The target is the DUF5615 family PIN-like protein from Mobiluncus mulieris.

Target sequence: MPKARFFIDRCLESPSLIKGLREAGLDVVTMRDVFGDRGEQVTDLEWLRYCGQHNLIALTKDSRISRNQVEREAVIANKVRYVRTTAAGLRIDMIQDRILQHRKKLENLINQAGPTFHKIDGFGFTNETLKMLKKSQHPSNQ

Starting binder, a nanobody (VHH) numbered sequentially along its chain: DVQLQASGGGSVQAGGSLRLSCVASQNIDDFLAMGWYRQVPGSQRERVALIFVIGGDIAGSVEGRFTISRDNAKNSIYLQMNNLKPEDSAVYYCRALFRKAYWGQGTQVTVSS

Computed backbone of the complex, before any changes:
Amino acid sequence: MPKARFFIDRCLESPSLIKGLREAGLDVVTMRDVFGDRGEQVTDLEWLRYCGQHNLIALTKDSRISRNQVEREAVIANKVRYVRTTAAGLRIDMIQDRILQHRKKLENLINQAGPTFHKIDGFGFTNETLKMLKKSQHPSNQ
Amino acid sequence: DVQLQASGGGSVQAGGSLRLSCVASQNIDDFLAMGWYRQVPGSQRERVALIFVIGGDIAGSVEGRFTISRDNAKNSIYLQMNNLKPEDSAVYYCRALFRKAYWGQGTQVTVSS
């Protein structure tokens, strides 16, 4: 089985978080590792496309609803394995612990064809794939 | 704020064709994607076609009868609808994905049997 590799979005790109995840044995790459100094100029389509092309599992912090809509369509178009973490009000060490609590499920995502959508929150690790495909097909009147 | 103006709707007999247009108030090169959605009263809007600005990805059309295209010089996208059926009757909305989703006001398509 191929080893799962994770792409860390800039919203989670903290040196202490990246170090902690790597020390725990996760194979992670960051926005800076891939795109260097131009990472702040990289659009959601660009880095999600990179993830699809390189079989990287996208790991990101939950964002505003408007940004989620853009990311949803890009994930679908590029068949990305996508994981969002709800982290409002959490310190970095708490975010790390929450991610590592679900390590085995995260690594197992490599065995599923994209697109997939999963959420990590205080209630666990939830498969949102069908919900997100339905939202893409039938968007609200925002 | 992005404004989208859809046009080209109307009445047509089954088997006919229509071409919808959507003009954006700013340069569409900056958008992530644009697309067409439709809605009948009492139902949710549904995706008809989607076109990405980067990478050239094109979402599928309804049973191969509809084709989405773009013209960056005119800040416009189009939906060519062929072999129309009564079930295609709906309000058709243009949508742009930029920093958030923006919707046009829609254009009515009515197909009589």

All structures and mutation effects described here come from computation, and none has been measured in an experiment.

## Candidate 1: L32->M

The CDR1 mutation L32->M ranks far lower than the starting design. The binder's leucine rests against target L45, whereas the methionine variant cannot be placed on the target with confidence. Both side chains are hydrophobic, so the branched, less flexible shape of leucine may be what suits this spot.

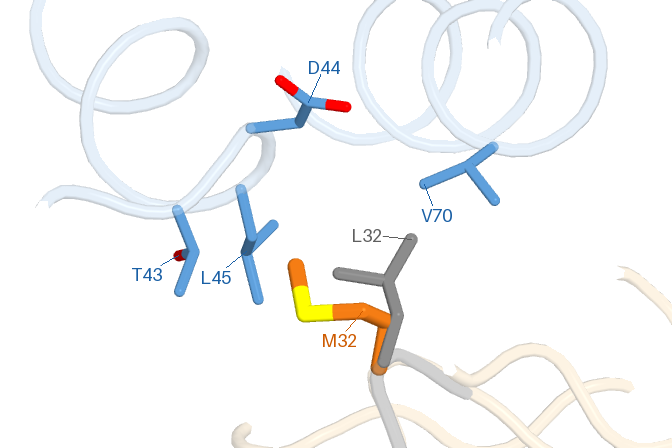
L32->M overlaid on the earlier pose, with the old side chain in gray, the new one in orange, and target T43, D44, L45 and V70 in blue. Only one of the repeated predictions is pictured each time, with dashes for its possible hydrogen bonds; some don't hold up in repeat predictions, and the text doesn't count them.

## Candidate 2: F52->W

In CDR2, F52->W is predicted to be very harmful. The phenyl ring lies against target A77, and with tryptophan no reliable binding mode emerges. A small helical alanine lets a ring come close, and the larger indole plausibly does not fit the same space.

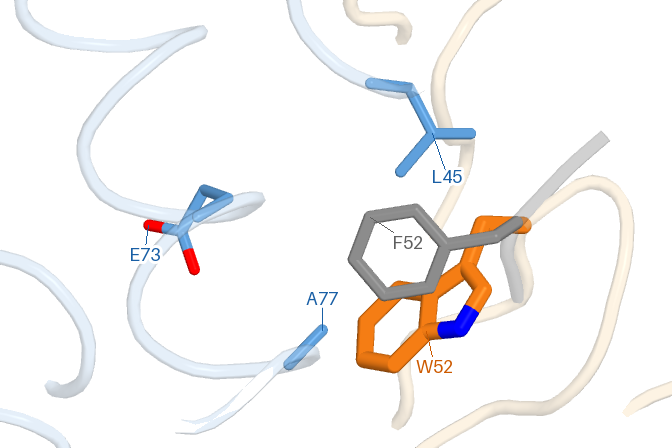
F52->W overlaid on the earlier pose, beside target L45, E73 and A77.

## Candidate 3: G55->Y

The predicted effect of G55->Y, also in CDR2, is strongly negative. The glycine has no consistent target contact, and the variant's placement is uncertain, so contacts do not explain the drop. A bulky ring may simply be hard for this loop to accommodate.

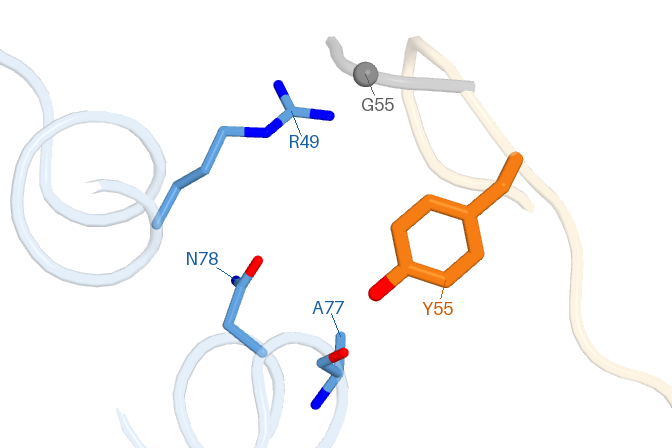
G55->Y overlaid on the earlier pose, near target R49, A77 and N78.

## Candidate 4: D57->I

D57->I in CDR2 underperforms in silico. The aspartate only grazes target A77, and the isoleucine variant gives no dependable complex. So faint a contact says little, though replacing a charge with a greasy side chain could be costly if the position is exposed to water.

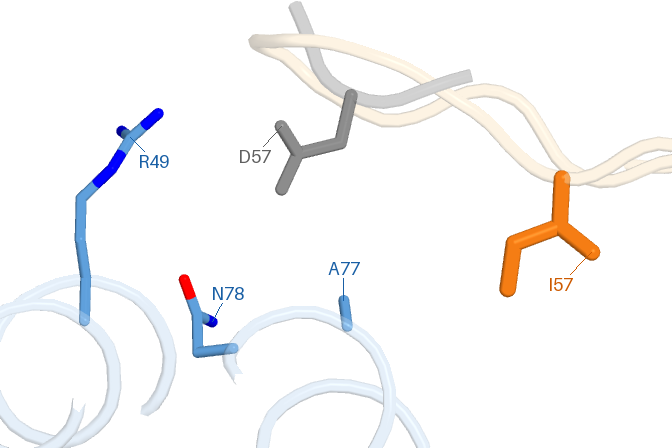
D57->I overlaid on the earlier pose, with target R49, A77 and N78.

## Candidate 5: F52->R

With F52->R, the binder ranks far below the incumbent, which is still the starting design. The ring that covers target A77 is gone, and the modelled complex becomes unreliable. A flexible, charged arginine is probably a poor partner for alanine's methyl group.

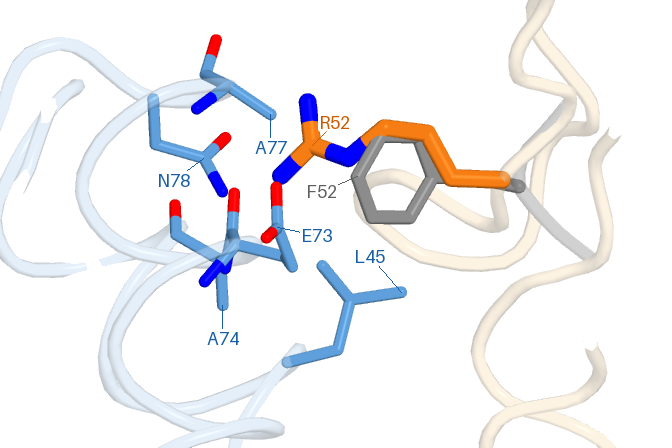
F52->R overlaid on the earlier pose, among target L45, E73, A74, A77 and N78.

## Candidate 6: K100->T

The CDR3 mutation K100->T is predicted to be harmful. The lysine holds no lasting contact with the target, yet with threonine the binder's position is in doubt. The contacts offer no explanation.

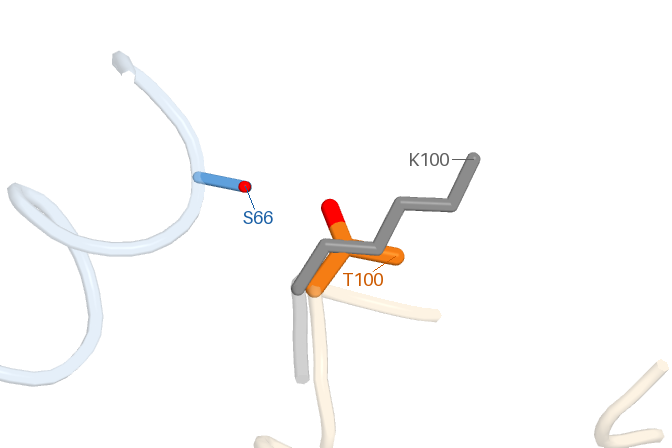
K100->T, with target S66.

## Candidate 7: I54->F

I54->F in CDR2 outperforms the starting design in silico and becomes the incumbent. Where isoleucine just brushes target R49, phenylalanine packs against both R49 and A77. An aromatic face suits arginine, which offers a long aliphatic stem and a flat charged tip.

Elsewhere, binder W103 gains packing against target N141 and hydrogen bonds to the backbone of N141 and Q142. The benefit may therefore be partly indirect.

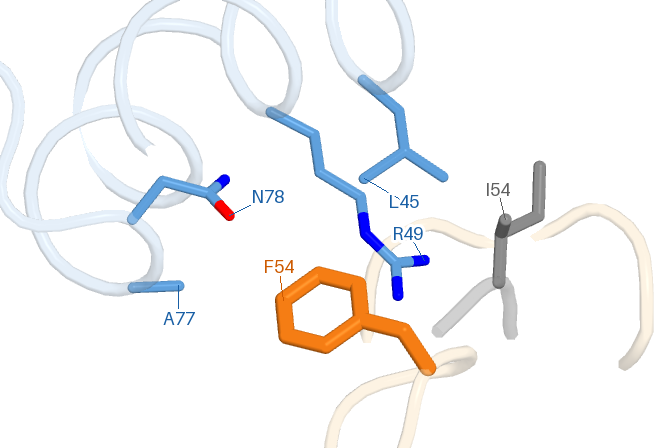
I54->F, with target L45, R49, A77 and N78.

## Candidate 8: F98->L

F98->L in CDR3 ranks far lower than the new incumbent. The phenylalanine makes only glancing contact with target V70, but the leucine variant has no well-defined placement. That contact seems too small to account for the loss, so the ring may help shape the loop.

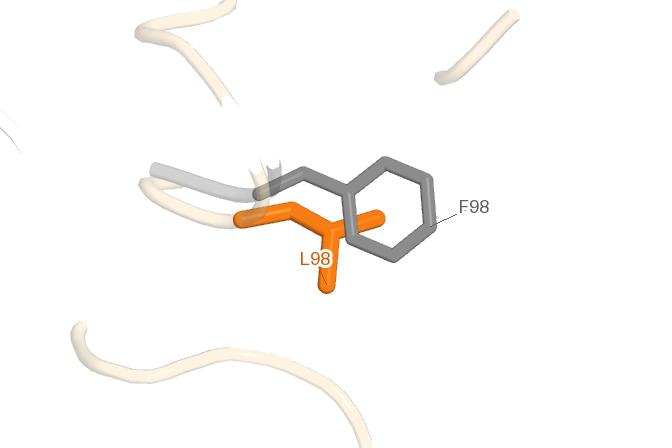
F98->L, with no target residue near enough to draw.

## Candidate 9: I58->F

I58->F in CDR2 has a strongly negative predicted effect. The isoleucine does not steadily touch the target, and phenylalanine leaves the docking unresolved. One possibility is that the ring disturbs the nanobody's own packing.

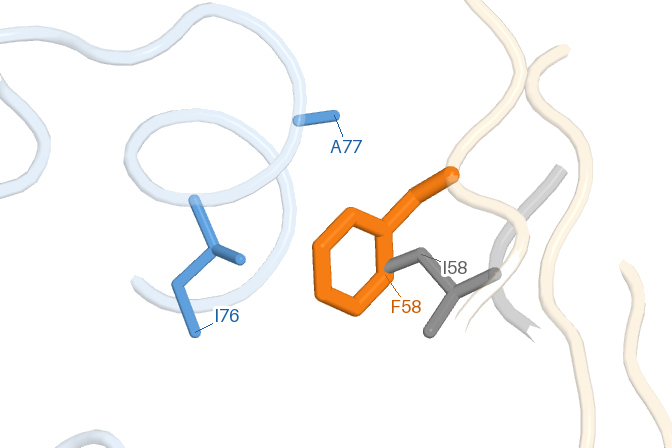
I58->F, with target I76 and A77.

## Candidate 10: F98->I

The CDR3 mutation F98->I underperforms by a wide margin in silico. A light touch on target V70 again gives way to an uncertain complex. Since neither leucine nor isoleucine substitutes, this position appears to need phenylalanine's size or flatness as well as its hydrophobicity.

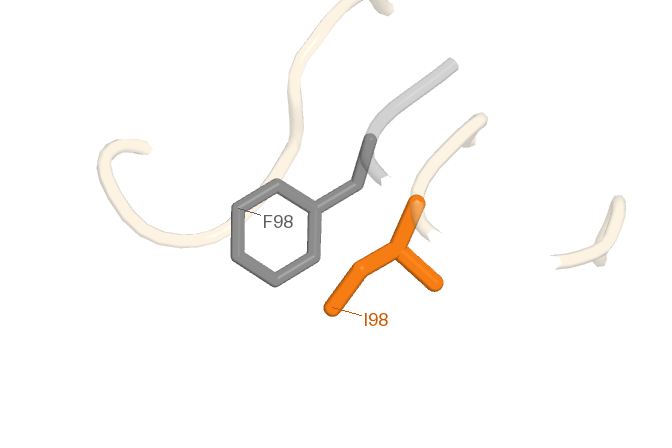
F98->I, with no target residue in drawing range.

## Candidate 11: F52->D

F52->D in CDR2 is predicted to be very harmful. It removes the ring that meets target A77, and no trustworthy arrangement takes its place. Aspartate offers little nonpolar surface, and its charge may also be repelled by nearby target E73.

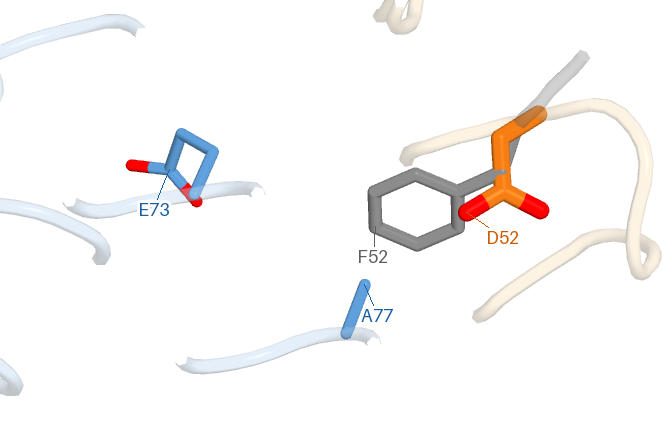
F52->D overlaid on the earlier pose, beside target E73 and A77.

## Candidate 12: I58->Y

With I58->Y in CDR2, the design ranks far lower. There is no stable target contact to lose, and the tyrosine variant cannot be docked convincingly. Phenylalanine and tyrosine fare alike here, which points to their shared ring as the likely problem.

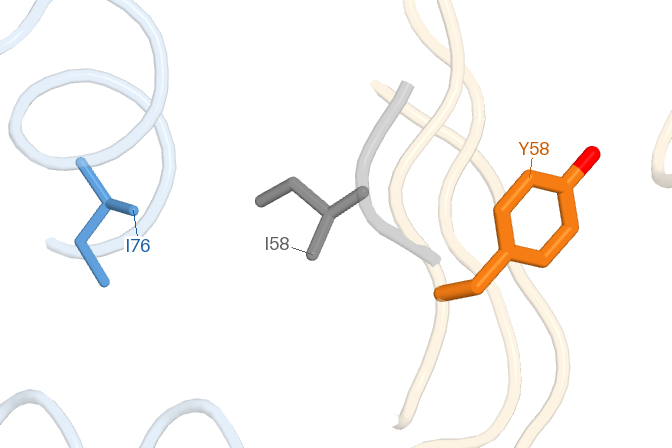
I58->Y overlaid on the earlier pose, near target I76.

## Candidate 13: R99->G

The predicted effect of R99->G in CDR3 is strongly negative. The arginine skims target S66, R67 and V70, while the glycine variant finds no clear position. Besides removing those light contacts, glycine may make the loop too flexible.

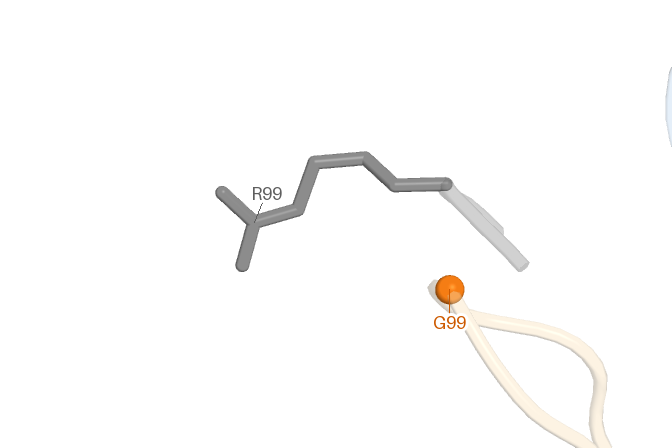
R99->G, with no target residue close enough to show.

## Candidate 14: G55->T

G55->T in CDR2 is predicted to be helpful and is carried forward alongside F54. Glycine has no regular partner on the target, and threonine just reaches A77. Meanwhile, binder F54 stops packing against A77, and binder R45 loses its hydrogen bond to target N141.

These contacts do not readily explain the gain. A small, branched threonine may steady the loop without the bulk that tyrosine brings to the same position.

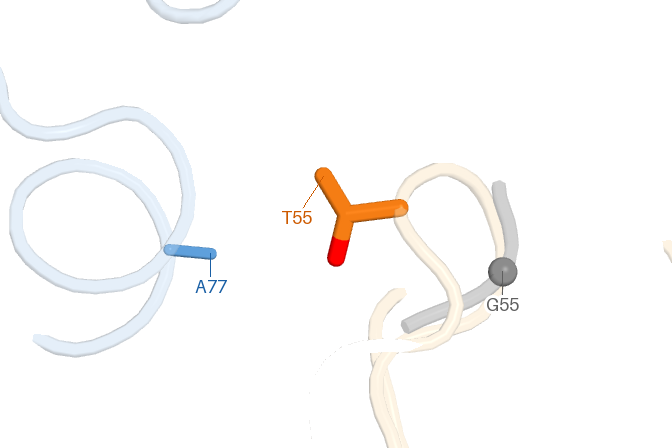
G55->T, with target A77.

## Candidate 15: A101->Q

A101->Q in CDR3 ranks higher and joins the incumbent. Glutamine keeps alanine's packing against target Q69 and adds hydrogen bonds to the backbone of S140 and Q142. Its amide is well suited to this terminal stretch, where backbone groups are not tied up in a helix.

In exchange, binder R47 gives up some of its hydrogen bonding to target Q137, and binder W103 loses its bond to the S140 backbone. The new bonds apparently outweigh these losses.

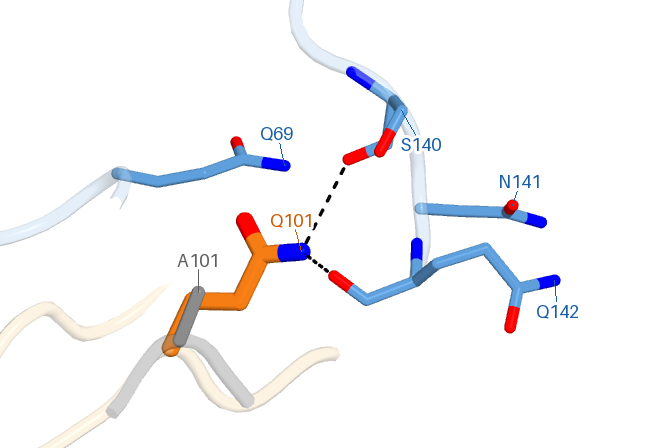
A101->Q, with target Q69, S140, N141 and Q142.

## Candidate 16: F54->Q

F54->Q in CDR2 is predicted to be harmless, ranking about level with the incumbent, which keeps F54. Packing against target R49 fades to a slight touch, while binder R47 recovers its lost hydrogen bonds to target Q137. The changes may offset each other, and a ring at position 54 does not seem essential in this background.

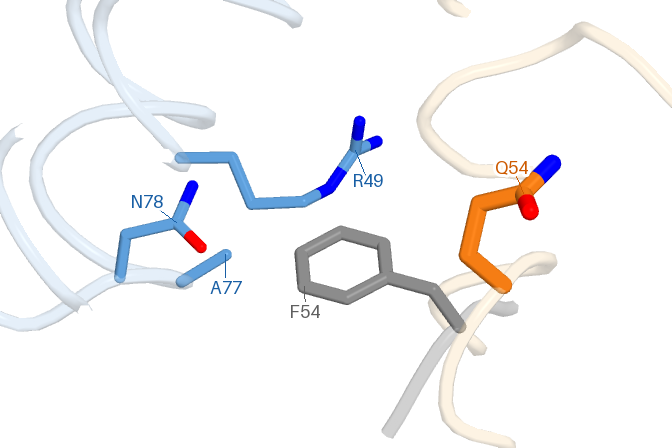
F54->Q, with target R49, A77 and N78.

## Candidate 17: F52->Y

F52->Y in CDR2 outperforms the incumbent in silico and is kept. Tyrosine sits against target A77 as phenylalanine does, and adds a hydrogen bond to target E73. Unlike tryptophan, arginine or aspartate, it preserves the original ring shape, which probably lets it offer a hydroxyl to the glutamate without upsetting the fit.

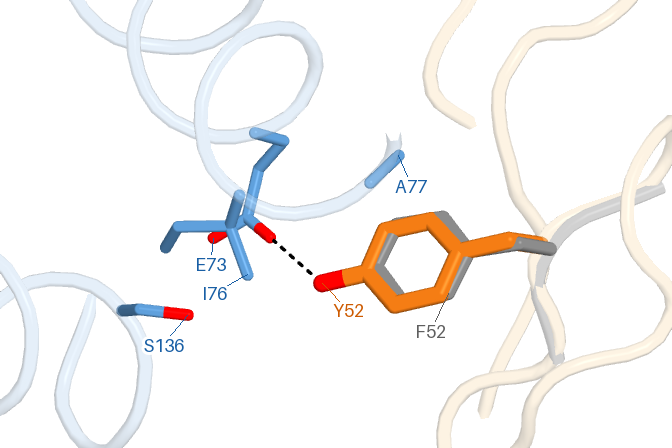
F52->Y, with target E73, I76, A77 and S136.

## What this target wants from a binder

The best design combines F52->Y, I54->F, G55->T and A101->Q. It ranks far higher than the start, and its interface is predicted with confidence.

Final sequence: DVQLQASGGGSVQAGGSLRLSCVASQNIDDFLAMGWYRQVPGSQRERVALIYVFTGDIAGSVEGRFTISRDNAKNSIYLQMNNLKPEDSAVYYCRALFRKQYWGQGTQVTVSS

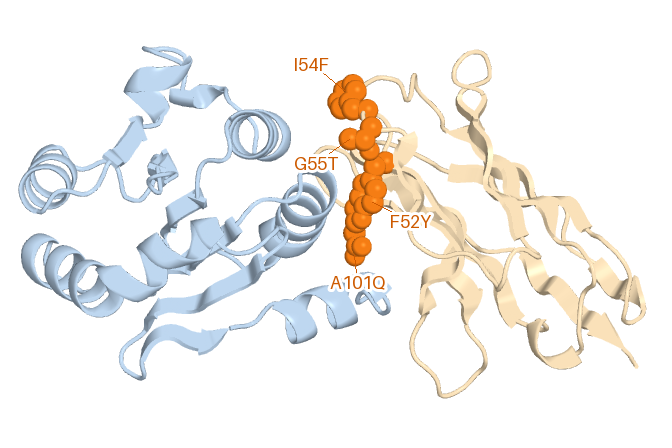
The whole final complex, with the target in pale blue, the binder in pale orange and the mutated side chains as orange spheres.

On the target's helices, the predictions favor closely fitted nonpolar side chains with a few polar partners. Binder L32 lies against target L45, E73 and A74, and binder L97 against V70 and E73. Position 52 does best with tyrosine, which both covers A77 and bonds to E73. Binder F54 meets target R49, although glutamine does about as well. Binder D57 forms a salt bridge with target K79 in a neighboring loop, a reason to keep it acidic.

Along the target's C-terminal stretch, the predictions favor hydrogen bonds to the backbone and aromatic rings around P139. Binder Y37 and W103 supply the rings, binder Q44 leans on H138, and binder R45, R47 and Q101 bond to residues from S136 to Q142. Binder R95 links the two regions through Q69 and P139, despite sitting near the like charge of target R72. Of these binder positions, only 101 is tested by mutation, and there glutamine is preferred to alanine.

The predictions disfavor methionine at binder position 32, tryptophan or a charge at 52, tyrosine at 55, isoleucine at 57 and aromatic rings at 58. They also favor a small threonine at 55 and keeping F98, R99 and K100 in CDR3, even though these residues have little direct contact with the target.